# Recognising an ECF Sigma Factor with a Helical Minibinder

The target is an RNA polymerase sigma-70 factor (ECF subfamily) from Zhihengliuella halotolerans; the sequence may be one domain of it.

Target sequence: MNTNLPPPAATPTDEALLRRARTGDGDAYGLLFDRHHQRIFRHALRFVAADQAEDVVAMTFLETWRRRNDVPDDDGRFLPWLIVTASNVARNYTRTERRYRRFLARLPPTPQEPDPALDVAHHVDSHQTSRELSTAFKQLPRKDQAVLTLCVLEELSTVEAGLALGIPVGTVKSRLSRAKRRLADKVPHLHQHLHFSL

Starting binder: MKPSLLEYMERTLRKFQEQDKQFEKDLDLLLKSPEVDEEDVKEFVEDYEDFRRYKKKFEREFYRIFGKNYLKKFRKKR

Structures and binding effects alike are computed inferences here, not observations.

## 1. L5W + Y8N + D47Y

Changing L5 and Y8 on the binder's first helix and D47 on its second is predicted to be neutral, so the starting design stays the running best. W5 keeps L5's contacts with target Y29 and F33 and adds G30. N8 keeps only F33, where Y8 also met target H37, E54 and V57. Y47 gives up a salt bridge with target R99 and touches T96 instead. Gains and losses may offset one another.

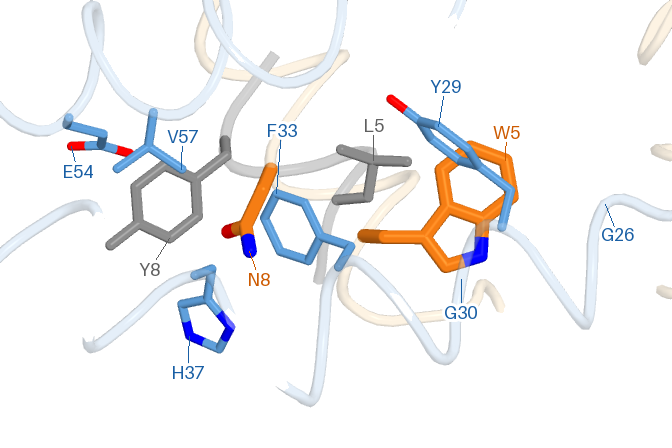
Binder changes L5W and Y8N near target Y29, F33, H37 and E54, with the old side chains gray, the new ones orange and the target's residues blue. The close-ups each come from a single predicted structure, whose polar contacts are dashed; only those that persist from model to model count as bonds in the text.

## 2. T12F + F58Y

This pair, one change on each helix, comes out ahead in the prediction and becomes the running best. T12 hydrogen-bonds to target D55 and touches A58; F12 gives up that bond but lies against D55, A58 and M59. Y58 trades F58's contact with A58 for M59 and E63, and keeps L62. The larger side chain at 12 probably covers more of the target's apolar surface, though the pair was not separated.

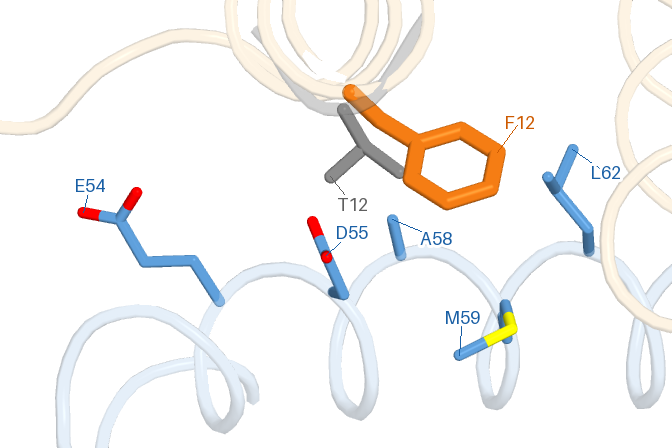
Binder change T12F beside target D55, A58 and M59.

## 3. L5I + F23Y + Y54Q

The running best takes two changes on helix 1 and one on helix 2, and the three together are predicted to improve binding by a large margin. All are carried forward. I5 reaches target Y29 and G30 as well as the F33 that L5 already met. Y23 rests on target Y100, where F23 had no lasting contact. Q54 largely withdraws from M59, N92 and Y93. The new contacts at 5 and 23 may outweigh that loss, but no single change can be credited.

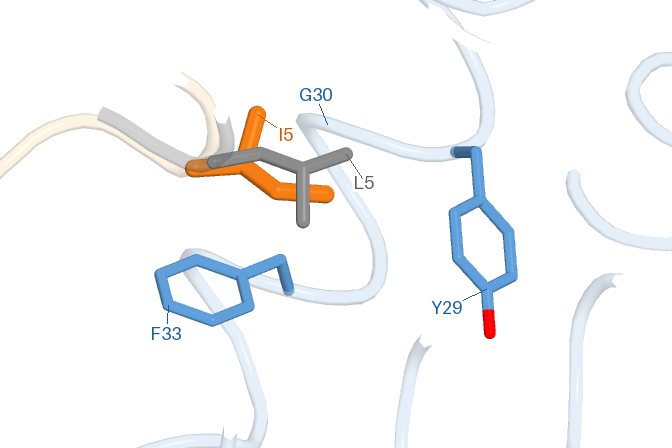
Binder change L5I beside target Y29, G30 and F33.

## 4. E61D + F62Y

These neighbours on helix 2 are expected to hurt binding, and the running best is kept. D61 forms a salt bridge with target R66 and meets L62, but loses E61's contact with W65. Position 62 only grazes target L62 with either aromatic ring. Elsewhere, binder K15 loses its salt bridge with D51 and K57 its salt bridge with E63. The shorter acid may fit less well beside W65, but the contacts do not settle the matter.

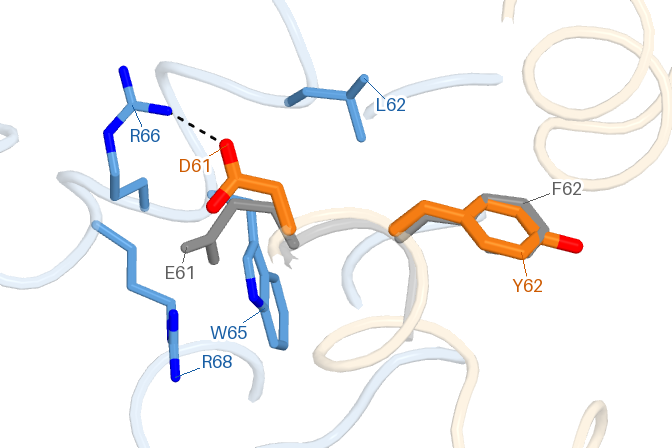
Binder changes E61D and F62Y near target L62, W65 and R66.

## 5. F44H + E61H

With both histidines on helix 2, the design ranks far lower in the prediction; neither change is kept. F44 had been lying against target Y100 and F103, and E61 against W65 and R66. The model places neither histidine reliably, so their new contacts cannot be read. A likely factor is that histidine is more polar than phenylalanine and lacks glutamate's negative charge.

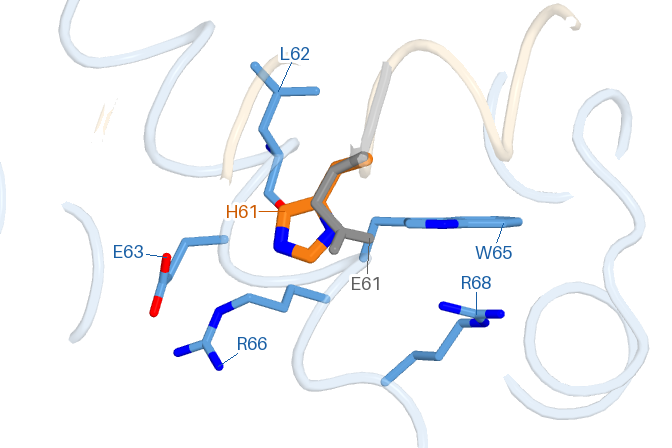
Binder change E61H, laid onto the earlier design's pose, near target W65 and R66.

## 6. L30I + F44T + K57F

One change on helix 1 and two on helix 2 are together predicted to be strongly damaging, and the running best stands. I30 keeps L30's contact with target L107 and adds F103. T44 retains F103 but loses Y100. F57 still touches R66, yet cannot form K57's salt bridge with target E63. Lost aromatic surface at 44 and lost charge at 57 are both plausible causes, and the trio does not separate them.

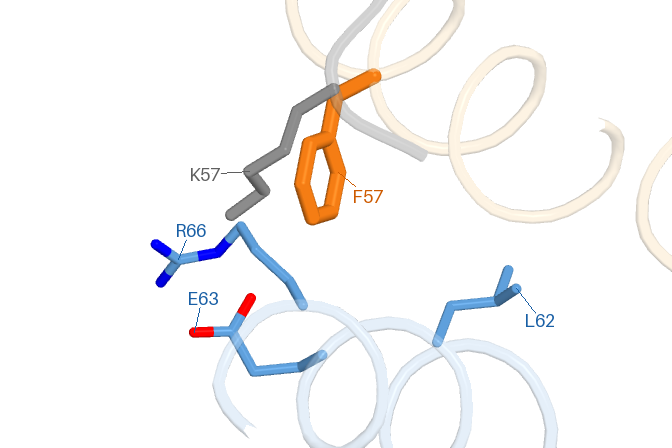
Binder change K57F near target E63 and R66.

## 7. R11K + Q54A

This pair, split between the two helices, comes out behind in the prediction and is dropped. K11 gains a salt bridge with target E54, which R11 only skimmed, while A54 loses Q54's slight touch on N92. Away from the changes, binder Y8 parts from target H37 and K15 from D51. The new salt bridge would suggest a gain, so the contacts at the changed positions do not explain the result.

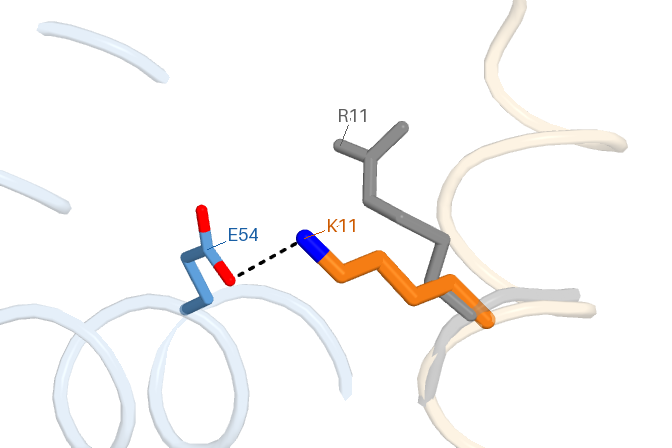
Binder change R11K beside target E54.

## 8. E43A + Y58K

Both changes lie on helix 2, and together they are predicted to impair binding severely; neither is carried forward. A43 still meets target F103, as E43 did. K58 also stays against M59 and L62, the residues Y58 covers. What differs at 58 is character: a charged lysine probably suits this apolar pair less well than a tyrosine ring. Binder K57 also loses its salt bridge with target E63.

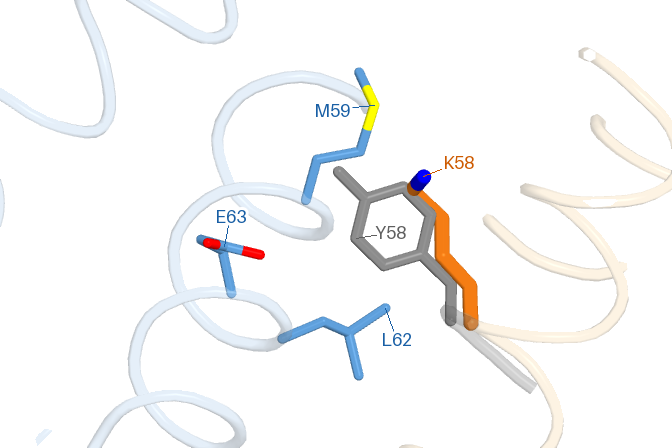
Binder change Y58K near target M59, L62 and E63.

## 9. M1G + L29V + F62L

Changes at the start of the chain, on helix 1 and on helix 2 are predicted to be tolerated, with no clear movement in rank, so the running best is unchanged. Position 1 has no lasting contact before or after. V29 keeps L29's contact with target L107, and the binder's L62 settles against the target's own L62. Swapping one apolar side chain for another at 29 and 62 seems to alter little here.

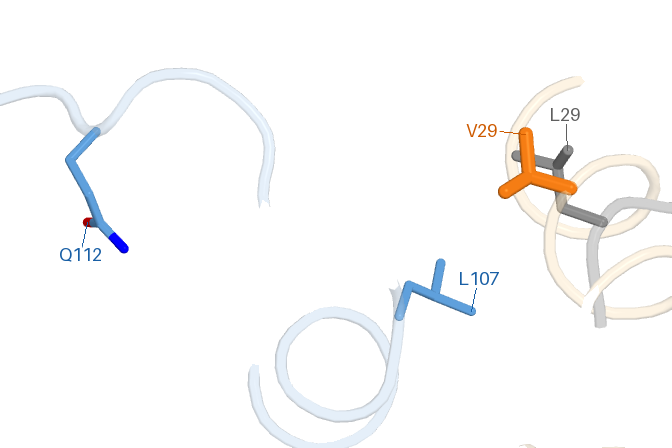
Binder change L29V beside target L107.

## 10. D26I + Y58R

Replacing D26 on helix 1 and Y58 on helix 2 is expected to hurt binding greatly, and the running best is retained. D26 hydrogen-bonds to target Y100 and touches L107; Y58 covers M59 and L62. The model gives no dependable position for either new side chain. Isoleucine's side chain cannot hydrogen-bond, and arginine brings charge to an apolar patch, so either change could contribute.

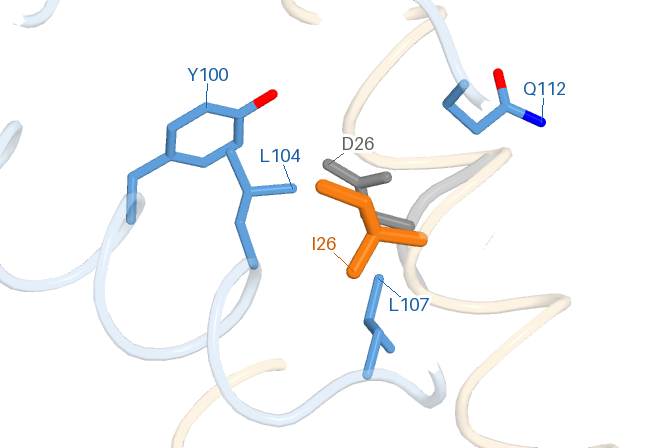
Binder change D26I near target Y100, L104 and L107.

## 11. Y8M + F12T + F62Y

Two changes on helix 1, one of them restoring the starting T12, join one on helix 2, and the set ranks far lower in the prediction. Nothing is kept. Y8 spans target F33, H37, E54 and V57, while F12 covers D55, A58, M59 and L62. The altered residues have no trustworthy placement. Losing two aromatic rings from this surface is a reasonable suspect, but the changes came together.

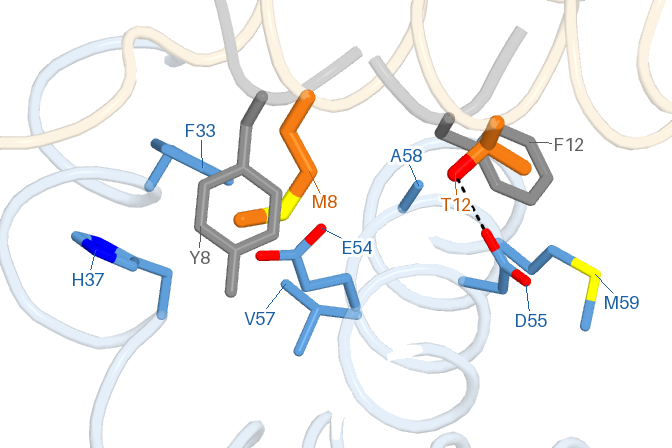
Binder changes Y8M and F12T near target F33, H37, D55, A58 and M59.

## 12. K15Y + F62I

Changing K15 on helix 1 and F62 on helix 2 is predicted to be heavily damaging, so both are set aside. The K15 side chain hydrogen-bonds to the backbone of target D51 and forms salt bridges with D51, E54 and D55. Y15 merely lies against D55 and Y93. Binder R11 picks up contacts with D51 and E54, but a neutral tyrosine cannot replace lysine's charge among these acids. I62 gains contact with target L62.

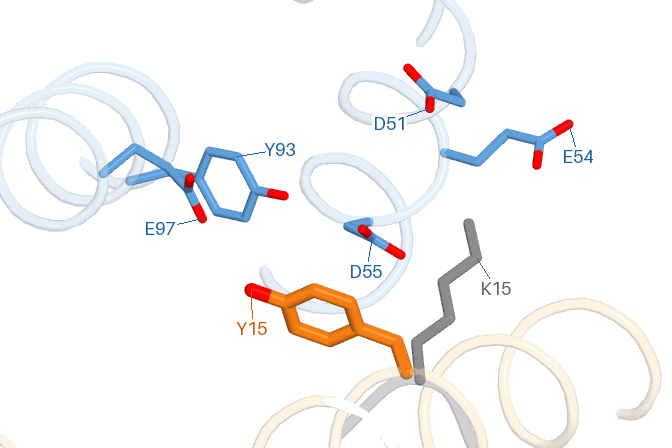
Binder change K15Y near target D51, E54, D55 and Y93.

## 13. L29I + L30P

These adjacent changes on helix 1 are predicted to impair binding, and the running best remains. L29 and L30 both rest on target L107; neither I29 nor P30 keeps a lasting contact. Proline disfavours the middle of a helix, which may have shifted this stretch away from the target. Binder K15 also loses its salt bridge with D51, and E43 its contact with F103.

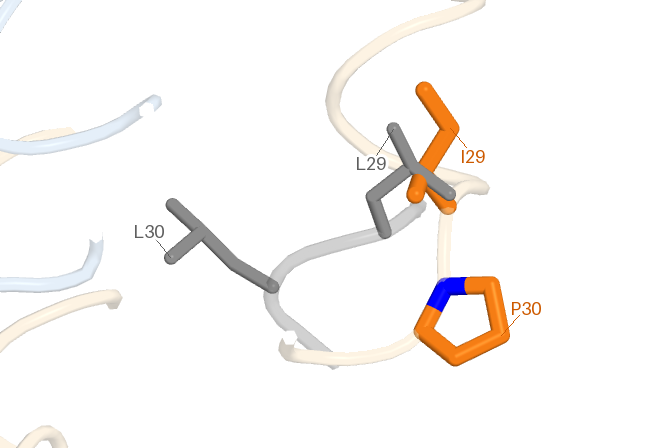
Binder changes L29I and L30P, with the old binder laid onto the new pose and no target residue close enough to draw.

## 14. D40E + E61L

This helix 2 pair falls far behind in the prediction and is not adopted. E40 preserves D40's contact and salt bridge with target R106. L61 still touches R66 and gains L62, but leaves W65. It also removes a negative charge from beside R66, which may be the costlier effect. Binder K15 and K57 lose contacts as well, with D51 and R66 respectively.

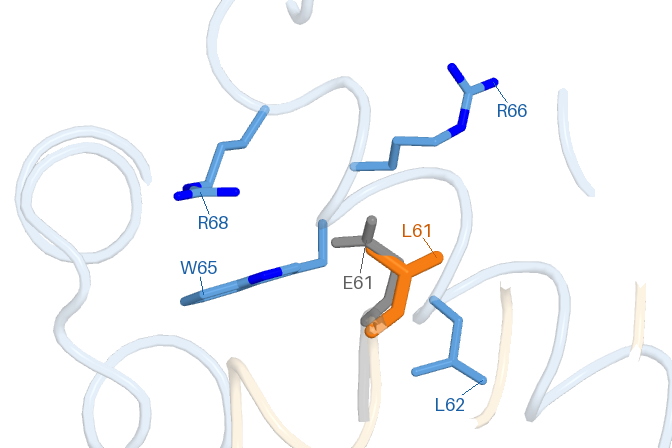
Binder change E61L near target L62, W65 and R66.

## 15. Q19K + D40E

One change on each helix is predicted to be advantageous, and both enter the running best. K19 forms a salt bridge with target E97, whereas Q19 had only brushed Y100. E40 again holds R106 just as D40 did. The new pairing of opposite charges at 19 is the likelier source of the gain. Because D40E is shared with the previous pair, suspicion there also shifts towards E61L, without proof.

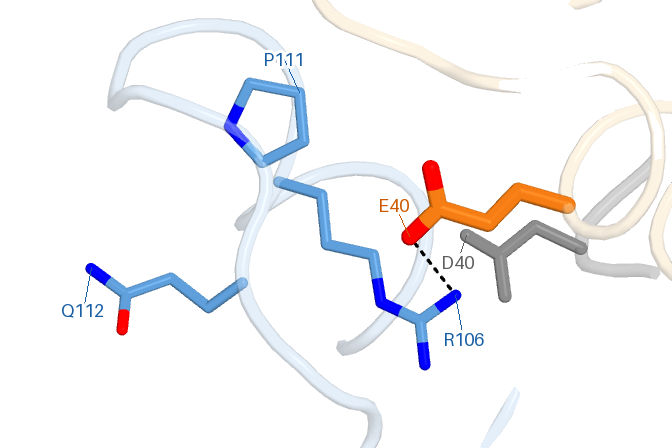
Binder change D40E beside target R106.

## 16. L30F + D50N

A change on helix 1 and another on helix 2 leave the predicted rank about level, so the running best is not replaced. F30 keeps target L107 and adds F103, while position 50 has no lasting contact either way. Binder R11 also gains a salt bridge with E54. A larger apolar side chain appears acceptable at 30, but its extra contact brings no clear predicted benefit.

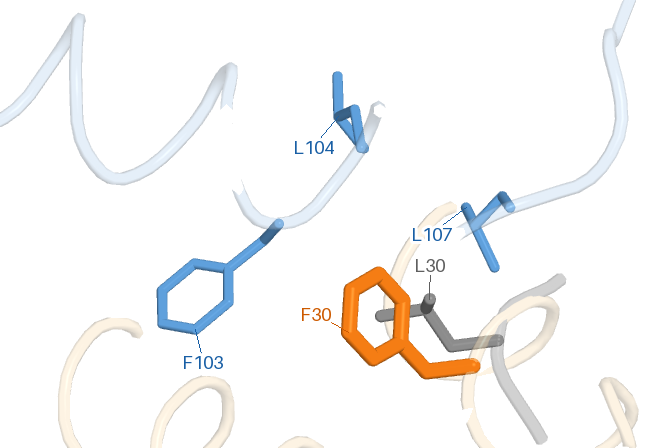
Binder change L30F near target F103, L104 and L107.

## 17. Y23Q + I65V

Together, this helix 1 change and this helix 2 change are predicted to be severely damaging, and neither is kept. Q23 still touches target Y100, but without Y23's aromatic ring. V65 remains on W65 and loses I65's contact with Y29. Less aromatic and apolar surface is a plausible reason, though the two losses cannot be weighed separately.

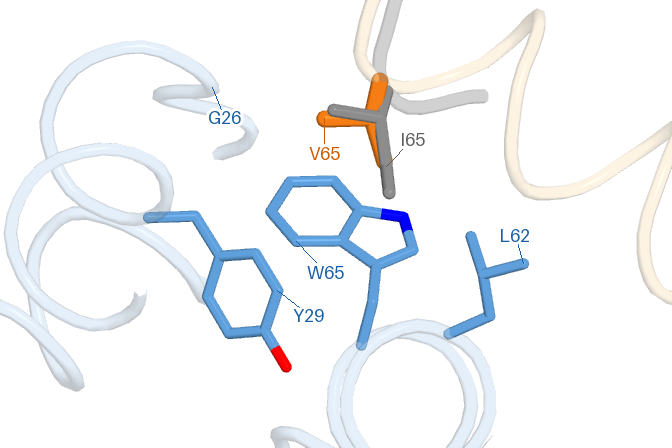
Binder change I65V near target Y29 and W65.

## The overall best

The design from step 15 is the overall best, predicted to bind far better than the start. It carries L5I, T12F, Q19K, F23Y, D40E, Y54Q and F58Y.

Final binder: MKPSILEYMERFLRKFQEKDKQYEKDLDLLLKSPEVDEEEVKEFVEDYEDFRRQKKKYEREFYRIFGKNYLKKFRKKR

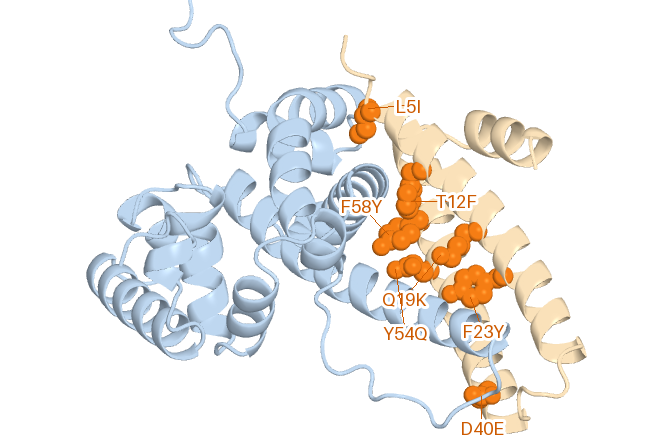
The whole final complex, with the target pale blue, the binder pale orange and the side chains that differ from the start shown as orange spheres.

## What this target wants from a binder

The predictions favor apolar and aromatic side chains facing the target's F33, A58, M59 and L62. In the final design, I5, Y8, F12 and Y58 fill this role. Lysine or arginine at 58 appears only in strongly losing pairs, so positive charge there is best avoided. Position 8 is less certain, since asparagine was tolerated in one combination.

Around target Y100, F103 and L107, the modelled interface uses Y23, F44, L29 and L30. Polar replacements at 23 and 44 coincide with large predicted losses. Positions 29 and 30 accept some apolar swaps, but proline at 30 is a poor prospect.

Charge should be matched to its surroundings. Lysine suits 15, near D51, E54 and D55, and 19, near E97. An acid suits 40, opposite R106, and glutamate is the safest choice at 61, beside W65 and R66, because every replacement tried there sat in a losing pair. D47 pairs with R99, yet its loss was tolerated in one combination.

Since changes always came in groups, these are preferences to test one at a time. An added contact alone does not guarantee a better prediction.